The target is a DUF2493 domain-containing protein from Streptomyces.

Target sequence: MTESASRVLICGSRRWPWPDTITTLLDRAAAPHGNDLVIIEGAGTGAASAAHHRCINHDLPAWRHRCHPLTLTPGRRTRTRCWSEAERNQRILHDEGPRLVIAFHENFHPHHTGSTTDMCRRALAHQVPVWLVPTADPDKGLWLNPSHYTTQHPGHGSPHQDRPDPQADTDTPPQTPAASTAEAPA

Starting nanobody (VHH), numbered sequentially along the chain: EVQLVESGGGVVQPGGSLRLSCAASGFTISSYIMSWVRQAPGKGPEWVSSIRGRSGHTLYADSVKGRFTISRDNSKNTLYLQMNSLRPEDTALYYCARDTLISLFPRGQYSSQGTLVTVSS

Folding the sequences together gives this model.
């Protein structure tokens, strides 16, 4: 860990009922970093939407508010692809380099399929800590432990593909200064 | 291995002073943003102060500005917090952190122990 900007990824339930919990935690995270905190979110509803609105309310520029919708390049499947949620999650980890994931999910189960579970598993596999917040109380979360988060299919002779499509991203959507911007479907 | 060991806590009357120390090993504190964080009974973690590794620039929470001073001694790889004009609401477990973002969440099994400050008459 170095002096460079701190980067936090917000993910969670599309039906997260307590947006104030998210703004409270983001305010807490921003305080020691001044203008350096970077907030990353996946452009969904619920938890991502609360993070998105907090960034908008603080007038954050694109280099501090990184928004990753599923649609990256319109209409060009053979040259570019619409991302699955898993592909988007993997791209976020590689392109944004979060130092922490905060997952807001009222019904989190390690064996459920879903975008939040997928993001948490990928983050832990990349040694990125995950703080799970299961209720409105921002202080009643827990650190996810990789030993408690098991895969459903352990890859006996048939490896479970956690990684994105091996087609390399030859289009250049992630730019250093302004990649997160305008496509934030609510 | 990376270790942070806090010391200097204790019981003090309101208006008193304490100086906290955080001895770091396994890394060079001048290469990182270093922070003090506190957790009062029944509350979540609260960021107190930070010092940037390269510039030495300091930041303070509004609740402690003018009363607390963060500093470091790079030759001893040690972080300090000078706390003056202490108030009962400063009563908390104080700990230092190399990763300020992660330290703002309740401590896990790999966290330092911290040092307890109690301000009471």
């Amino acid at each position: 860990m170095t002096e460079s900007a701190s980067r936090v990824l917000i993910c969670g339930s599309r039906r997260w009922p307590w947006p104030d919990t998210i703004t409270t935690l983001l305010d807490r995270a921003a305080a020691p970093h001044g203008n350096d905190l970077v907030i990353i979110e996946g452009a969904g509803t619920g938890a991502a939407s609360a993070a998105h609105h907090r960034c908008i309310n603080h007038d954050l520029p694109a280099w501090r508010h990184r928004c990753h919708p599923l649609t990256l390049t319109p209409g060009r499947r053979t040259r570019t692809r619409c991302w699955s949620e898993a592909e988007r999650n993997q791209r976020i980890l590689h392109d944004e380099g979060p130092r922490l994931v905060i997952a807001f999910h009222e019904n989190f189960h390690p064996h459920h399929t879903g975008s939040t579970t997928d993001m948490c598993r990928r983050a832990l596999a990349h040694q990125v800590p995950v703080w799970l917040v299961p209720t409105a109380d921002p202080d009643k979360g827990l650190w996810l432990n990789p030993s408690h988060y098991t895969t459903q299919h352990p890859g006996h002779g048939s490896p479970h593909q956690d990684r994105p499509d091996p087609q390399a991203d030859t289009d250049t959507p992630p730019q250093t200064p302004a990649a997160s911007t305008a496509e934030a479907p609510a | 291995e990376v270790q942070l060991v806090e010391s200097g806590g204790g019981v003090v009357q309101p208006g008193g002073s304490l100086r906290l120390s955080c001895a770091a090993s396994g890394f060079t504190i001048s290469s990182y943003i270093m922070s003090w964080v506190r957790q009062a009974p029944g509350k979540g973690p609260e960021w107190v102060s930070s010092i940037r590794g390269r510039s030495g620039h300091t930041l303070y929470a509004d609740s402690v500005k003018g009363r607390f001073t963060i500093s470091r001694d790079n030759s001893k790889n040690t972080l300090y917090l000078q706390m003056n004009s202490l108030r009962p609401e400063d009563t908390a477990l104080y700990y230092c952190a190399r990763d300020t973002l992660i330290s703002l969440f309740p401590r896990g099994q790999y966290s330092s122990q911290g040092t307890l400050v109690t301000v009471s008459s």

All structures and binding effects described here come from computation rather than measurement.

## Variant 1: R107V

The R107V variant is examined for binding to the target, and the prediction is parity with the starting design. Binder R107 only grazes target W143, and the valine makes no lasting contact in a shifted pose. The arginine's charge and length therefore seem to contribute little. The starting design remains the template, the best design so far and the one on which the next variant is built.

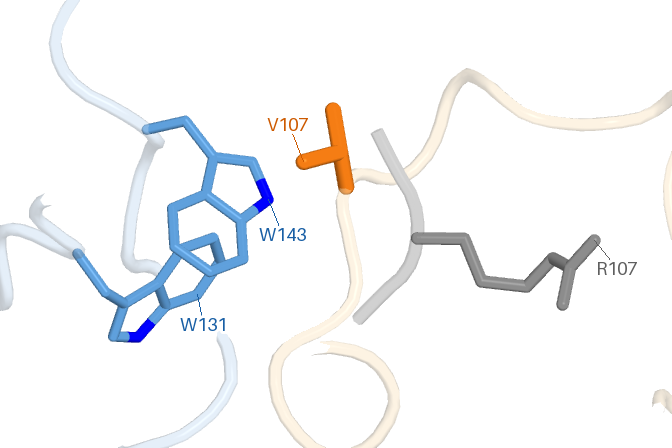
R107V near target W131 and W143, with the old binder laid onto the new pose, the old side chain in gray, the new one in orange and target residues in blue. Each close-up shows one of several predicted models, with close polar atoms joined by dashes; the text goes by what most predictions agree on, which may be fewer bonds.

## Variant 2: T100N/L104F

The T100N/L104F variant is predicted to bind less avidly than the template, and is set aside. In the template, binder T100 rests against target P32 and H33, and binder L104 against target R28 and P32, all helical residues. The variant cannot be placed reliably, so its contacts are unknown. A more polar amide or a bulkier ring may fit this helix poorly, but their effects cannot be separated.

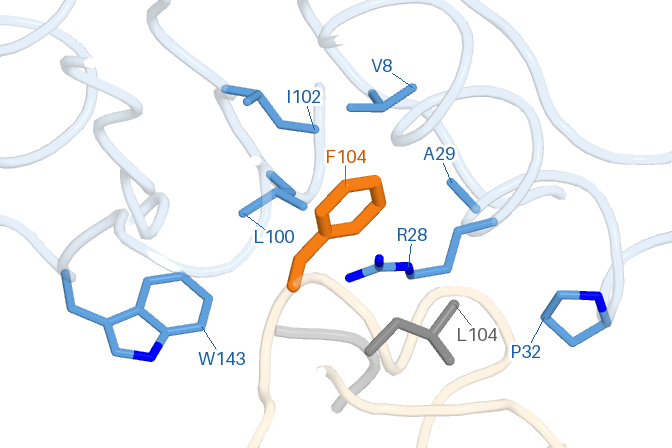
L104F, with the variant laid onto the earlier pose, among target residues including R28, A29 and P32.

## Variant 3: G53R/F105I

G53R/F105I is expected to leave the binder far less able to bind, so the template stands. Binder G53 only brushes target E3, whereas binder F105 sits in a hydrophobic patch formed by target L25, L100, I102, W131 and W143. No dependable pose emerges for the variant. Isoleucine plausibly cannot fill the space that the aromatic ring occupies, although replacing glycine with a long arginine could also contribute.

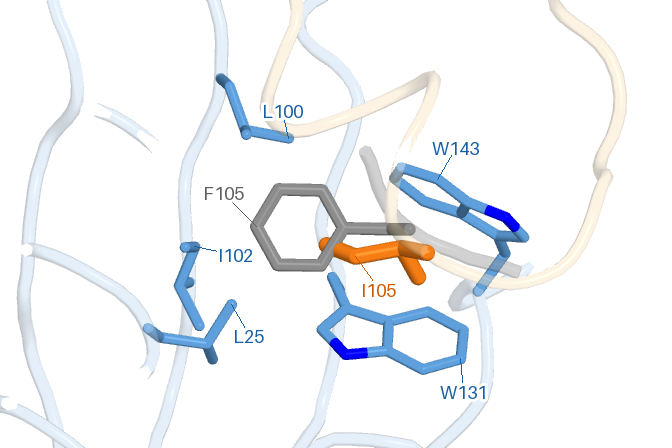
F105I with target L25, L100, I102, W131 and W143.

## Variant 4: I102L

For I102L, the computed result is a gain in binding over the template. Binder I102 lies against target W143, while the leucine meets target L100 and P129. The pose shifts, and binder F105 loses touch with target L25.

Leucine and isoleucine are the same size, but leucine branches one carbon farther from the backbone. The gain therefore probably reflects a better fit of shape to this nonpolar surface. The I102L variant becomes the template.

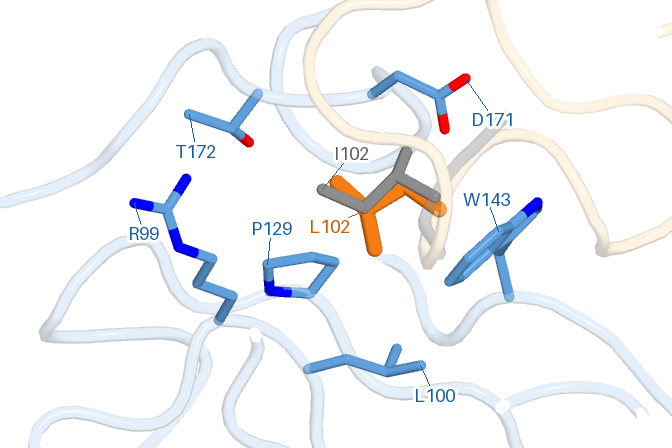
I102L, with the old binder laid onto the new pose, near target residues including R99, L100, P129 and W143.

## Variant 5: I33T/H57T

The I33T/H57T variant is predicted to bind more avidly than the template. Binder I33 skims target E3, and the smaller, more polar threonine skims target T2 and E3. Binder position 57 has no stable contact before or after, so local contacts do little to explain the gain.

The effect may be indirect: the pose shifts, bringing binder L104 back against target R28 and binder F105 back against target L25. Neither mutation can be credited alone, and both are carried forward.

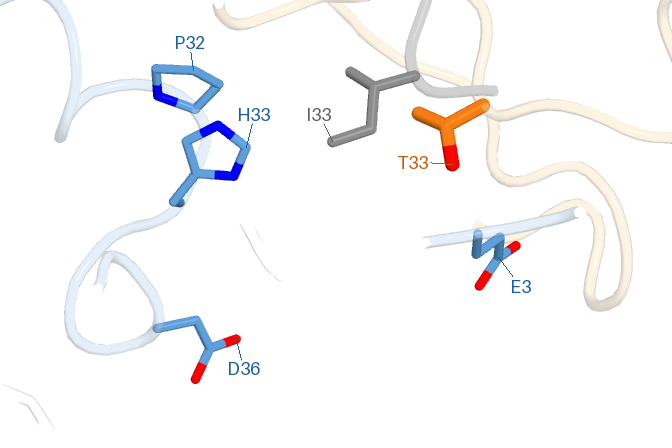
I33T with target E3, P32, H33 and D36.

## Variant 6: Q109E

Q109E is expected to leave the binder about as able to bind as before. The pose shifts, but neither glutamine nor glutamate keeps a contact with the target. The added negative charge apparently has no close partner to attract or repel, and the template keeps Q109.

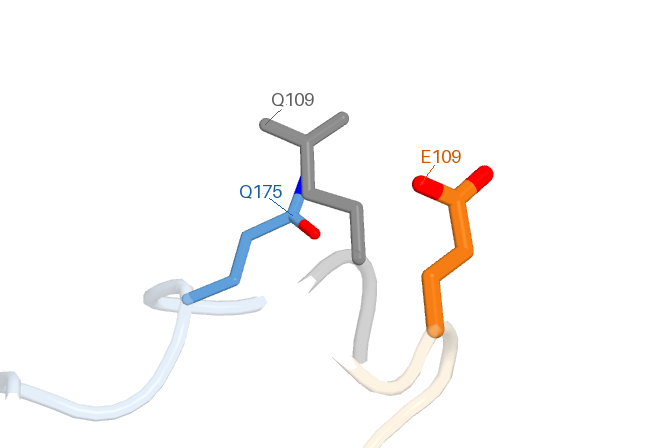
Q109E and target Q175, with the old binder laid onto the new pose.

## Variant 7: G53S

Modelled binding for G53S comes out level with the template. The glycine's faint contact with target E3 disappears, and serine finds no consistent partner. Elsewhere, binder G44 gains a backbone hydrogen bond to target D139, a reminder that an extra contact need not improve a design overall. The mutation is not kept.

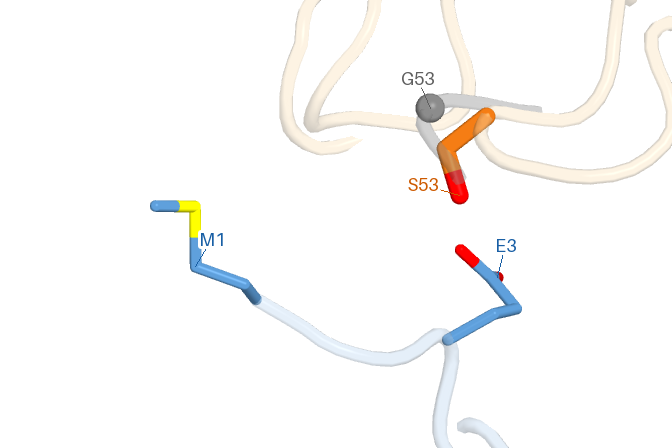
G53S with target M1 and E3.

## Variant 8: F105R/Y110L

The F105R/Y110L variant is predicted to bind far less avidly than the template, and is dropped. Its position on the target is too uncertain to assign contacts. In the template, binder Y110 has no lasting contact, while binder F105 occupies the hydrophobic patch. Burying a charged arginine among nonpolar side chains is generally costly, which makes F105R the likelier cause, though Y110L could alter how the binding loop is supported.

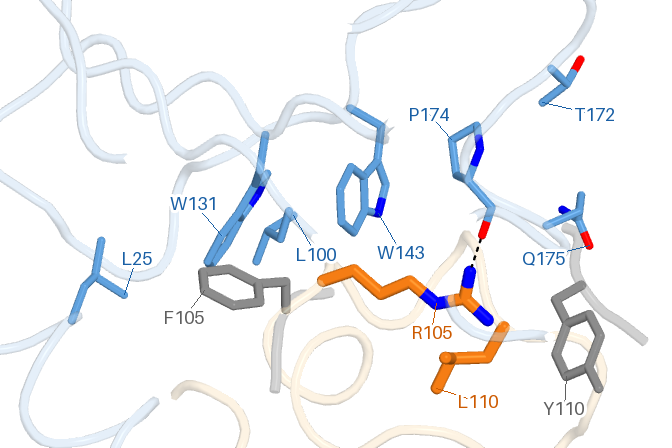
F105R/Y110L with target residues including L25, L100, W131 and W143.

## Variant 9: L59W/F105V

L59W/F105V is expected to leave the binder much less able to bind. Binder V105 still reaches target W131 and W143, but no longer target L25, L100 or I102. At binder position 59, a glancing contact with target P32 gives way to tryptophan lying against target H33.

In the shifted pose, binder L101 trades target A29 for V8, and binder L104 loses target P32. Valine seems too small for the patch, although the large tryptophan may also displace the binder. Neither mutation is kept.

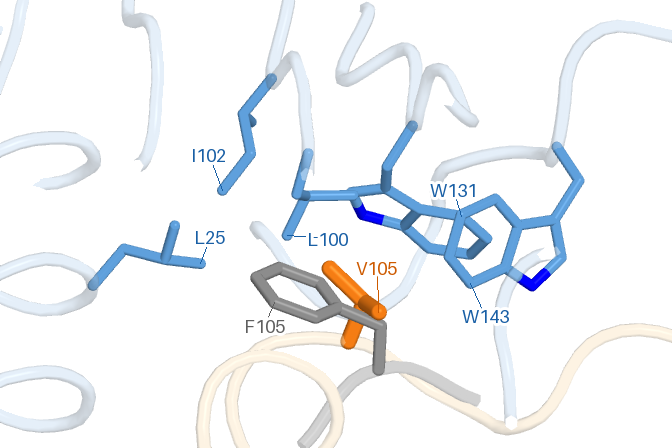
F105V with target L25, L100, I102, W131 and W143.

## Variant 10: Y32K/D99L

For Y32K/D99L, the prediction is a large loss of binding relative to the template. Binder D99 forms a salt bridge with target R99, which uncharged leucine cannot do, and the leucine settles against target P32 and H33 instead. Binder position 32 stays peripheral, with tyrosine grazing target T2 and lysine grazing target M1 and E3.

As the pose moves, binder T100 loses target P32, and binder P106 loses its backbone hydrogen bond to target W143. The missing charge pair is a plausible cause, though it is not tested alone. The template is unchanged.

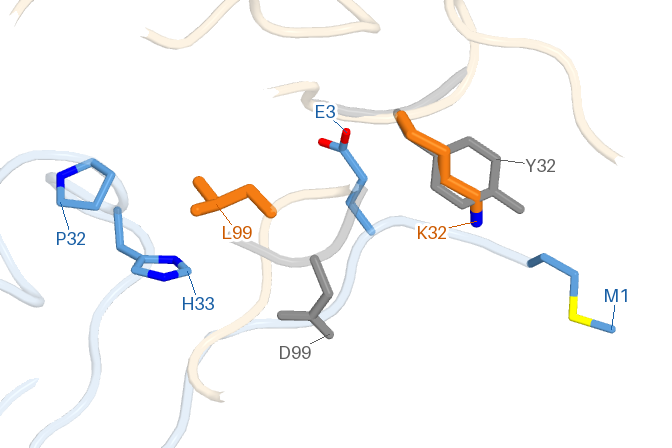
Y32K/D99L near target M1, E3, P32 and H33, with the old binder laid onto the new pose.

## Variant 11: L104I

The L104I variant is predicted to bind far less avidly than the template. Binder L104 lies against target R28 and P32, whereas isoleucine contacts target R28 and A29. The backbone hydrogen bond from binder P106 to target W143 also disappears.

Here a single mutation accounts for the result. Branching next to the backbone probably draws the side chain away from target P32 and disturbs the neighbouring stretch of loop, so even a conservative swap can be costly. L104 stays.

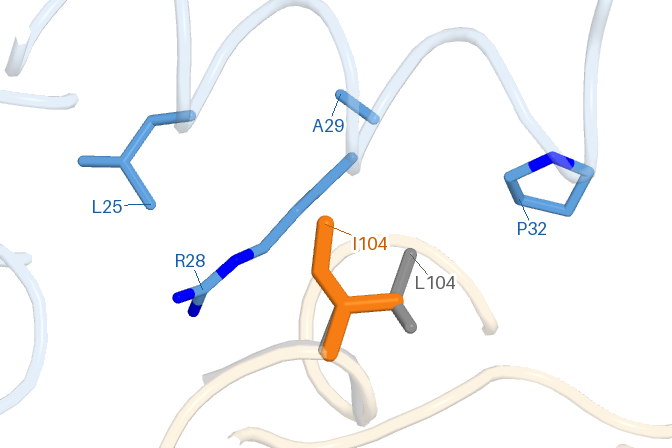
L104I with target L25, R28, A29 and P32.

## Variant 12: L101F/L102I

L101F/L102I is expected to leave the binder less able to bind. Binder L101 touches target A29 and L100, and phenylalanine extends this to target S6, R7, V8, H33, L37 and R99. Isoleucine at binder position 102 keeps target W143 but exchanges target L100 and P129 for P173.

The pose shifts, giving binder R52 a salt bridge with target E3 and breaking the hydrogen bond from binder P106 to target W143. Undoing the favorable I102L may explain the loss, or the ring may crowd its site. Despite the added contacts, the variant is not carried forward.

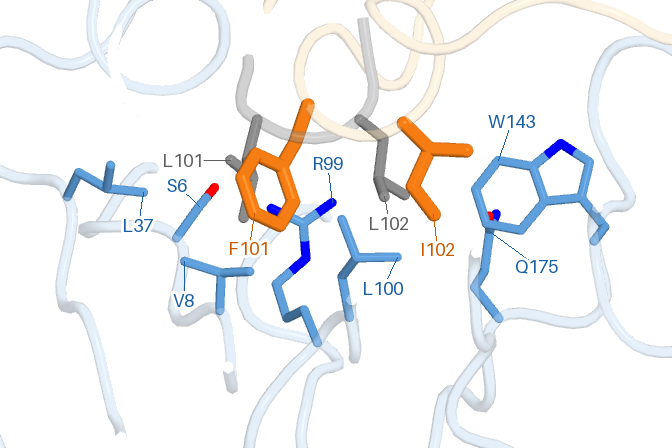
L101F/L102I with target residues including S6, V8, L37, R99, L100 and W143.

## Variant 13: R98I/D99F

Computed binding for R98I/D99F falls far below that of the template. The salt bridge from binder D99 to target R99 is lost, and the phenylalanine lies against target T172, P173 and P174. Binder R98 has no regular target partner, and its replacement only brushes target P164.

In the altered pose, binder V2, F27 and Y32 also meet target P164. These contacts with the proline-rich tail appear to be a poor substitute for the charge pair, though removing R98 may itself reshape the loop. The template stands.

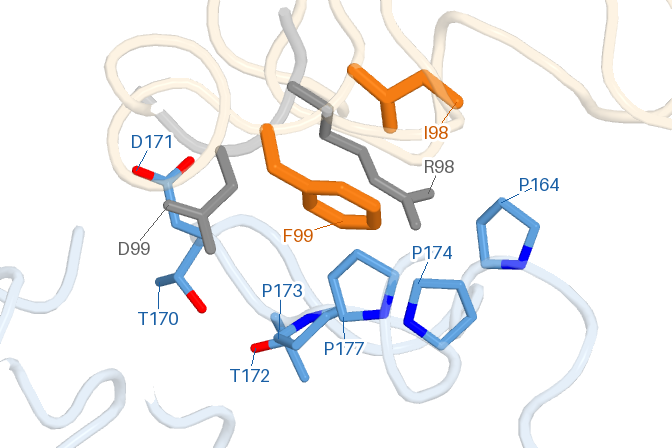
R98I/D99F with target residues including P164, T172, P173 and P174.

## Variant 14: L104Y/Q109N

The L104Y/Q109N variant is predicted to bind much less avidly than the template, and is discarded. It yields no trustworthy pose. In the template, binder Q109 has no persistent contact and tolerates glutamate, so suspicion falls on L104Y. Tyrosine may be too bulky for leucine's place beside target R28 and P32. That would agree with the earlier variant containing L104F, but neither ring is tested alone.

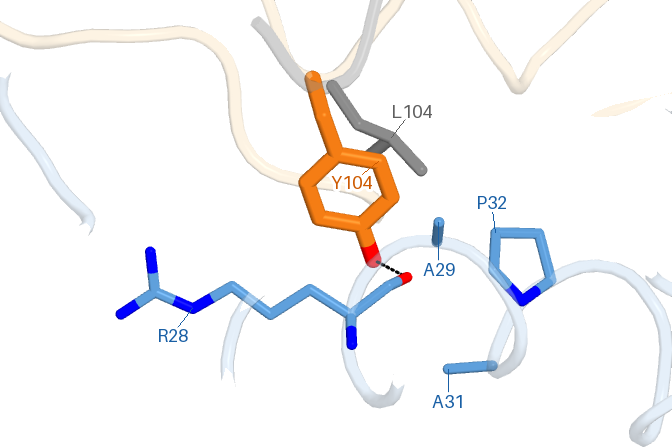
L104Y with target R28, A29, A31 and P32.

## Variant 15: R107Q/G108N

R107Q/G108N is expected to leave the binder better able to bind. In the template, neither binder R107 nor G108 holds a contact with the target. After a shift in pose, binder Q107 makes a backbone hydrogen bond to target W143, and binder N108 rests against the same tryptophan.

The pair seems to let more of the loop engage that residue. Because the new bond involves backbone, loop shape may matter as much as side-chain identity. Both mutations enter the template.

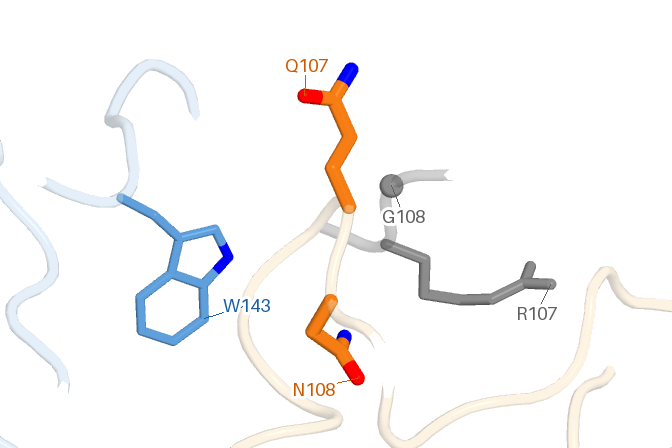
R107Q/G108N and target W143, with the old binder laid onto the new pose.

## Variant 16: L102F/F105V

For L102F/F105V, the modelled result is a large loss of binding. Binder F102 keeps target L100 and W143 but gives up the leucine's contacts with target R99 and P129. Binder V105 retains target I102, W131 and W143 while losing target L25 and L100.

The pose shifts: binder D99 gains a hydrogen bond to target S6, binder L101 moves from target A29 to R7 and V8, and binder L104 loses target P32. The resemblance to L59W/F105V suggests that valine again underfills the patch, although L102F may add to the loss. The template is retained.

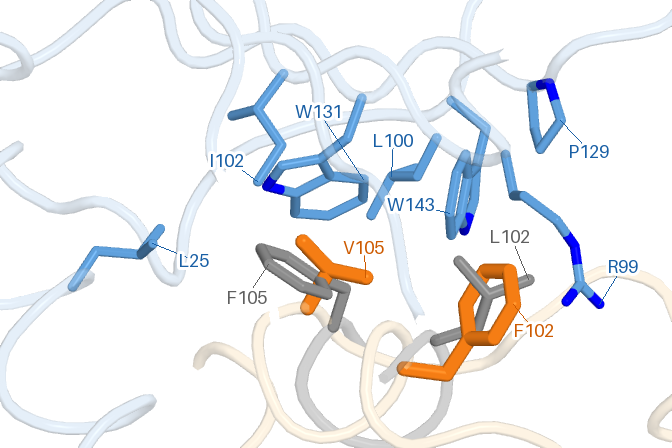
L102F/F105V with target L25, R99, L100, I102, P129, W131 and W143.

## The resulting design

The best design overall is variant 15, which carries I33T/H57T/I102L/R107Q/G108N and is predicted to bind far better than the starting design, with a confidently modelled interface.

Final sequence: EVQLVESGGGVVQPGGSLRLSCAASGFTISSYTMSWVRQAPGKGPEWVSSIRGRSGTTLYADSVKGRFTISRDNSKNTLYLQMNSLRPEDTALYYCARDTLLSLFPQNQYSSQGTLVTVSS

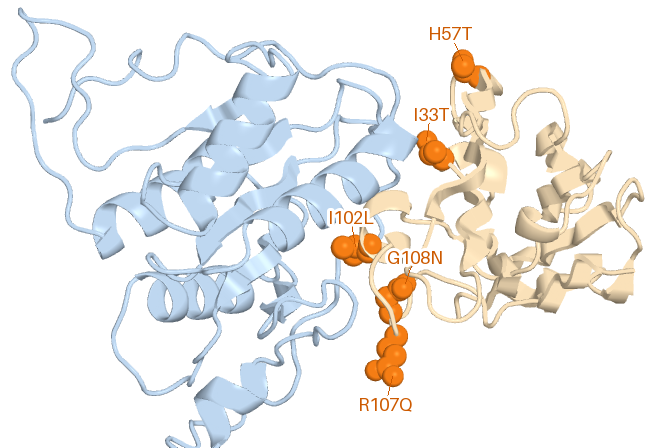
The whole final complex, with the target in pale blue, the binder in pale orange and side chains that differ from the start as orange spheres.

## What this target wants from a binder

The predictions favor an interface carried mainly by binder residues 99 to 108. At its center, they favor an aromatic F105 against target L25, L100, I102, W131 and W143. Around it they favor leucines: binder L101 against target A29, R99 and L100, binder L102 against target R99, L100, P129 and W143, and binder L104 against target R28 and P32. Single mutations support leucine over isoleucine at both 102 and 104.

At the edges, the favored design keeps an acidic D99 paired with target R99, and engages target W143 through binder P106 and the neutral, polar Q107 and N108. Binder P45, W47 and T100 lie along the target helix, while binder G53 makes a backbone hydrogen bond to target E3. Small, polar threonines at binder positions 33 and 57 are favored as a pair, perhaps through their effect on the pose.

The predictions argue against smaller or charged residues at binder position 105, isoleucine or aromatic rings at 104, and hydrophobic replacements for D99, although all of these except L104I are judged from paired mutations. They also disfavor variants that break the backbone hydrogen bond from binder P106 to target W143, even when new contacts form elsewhere.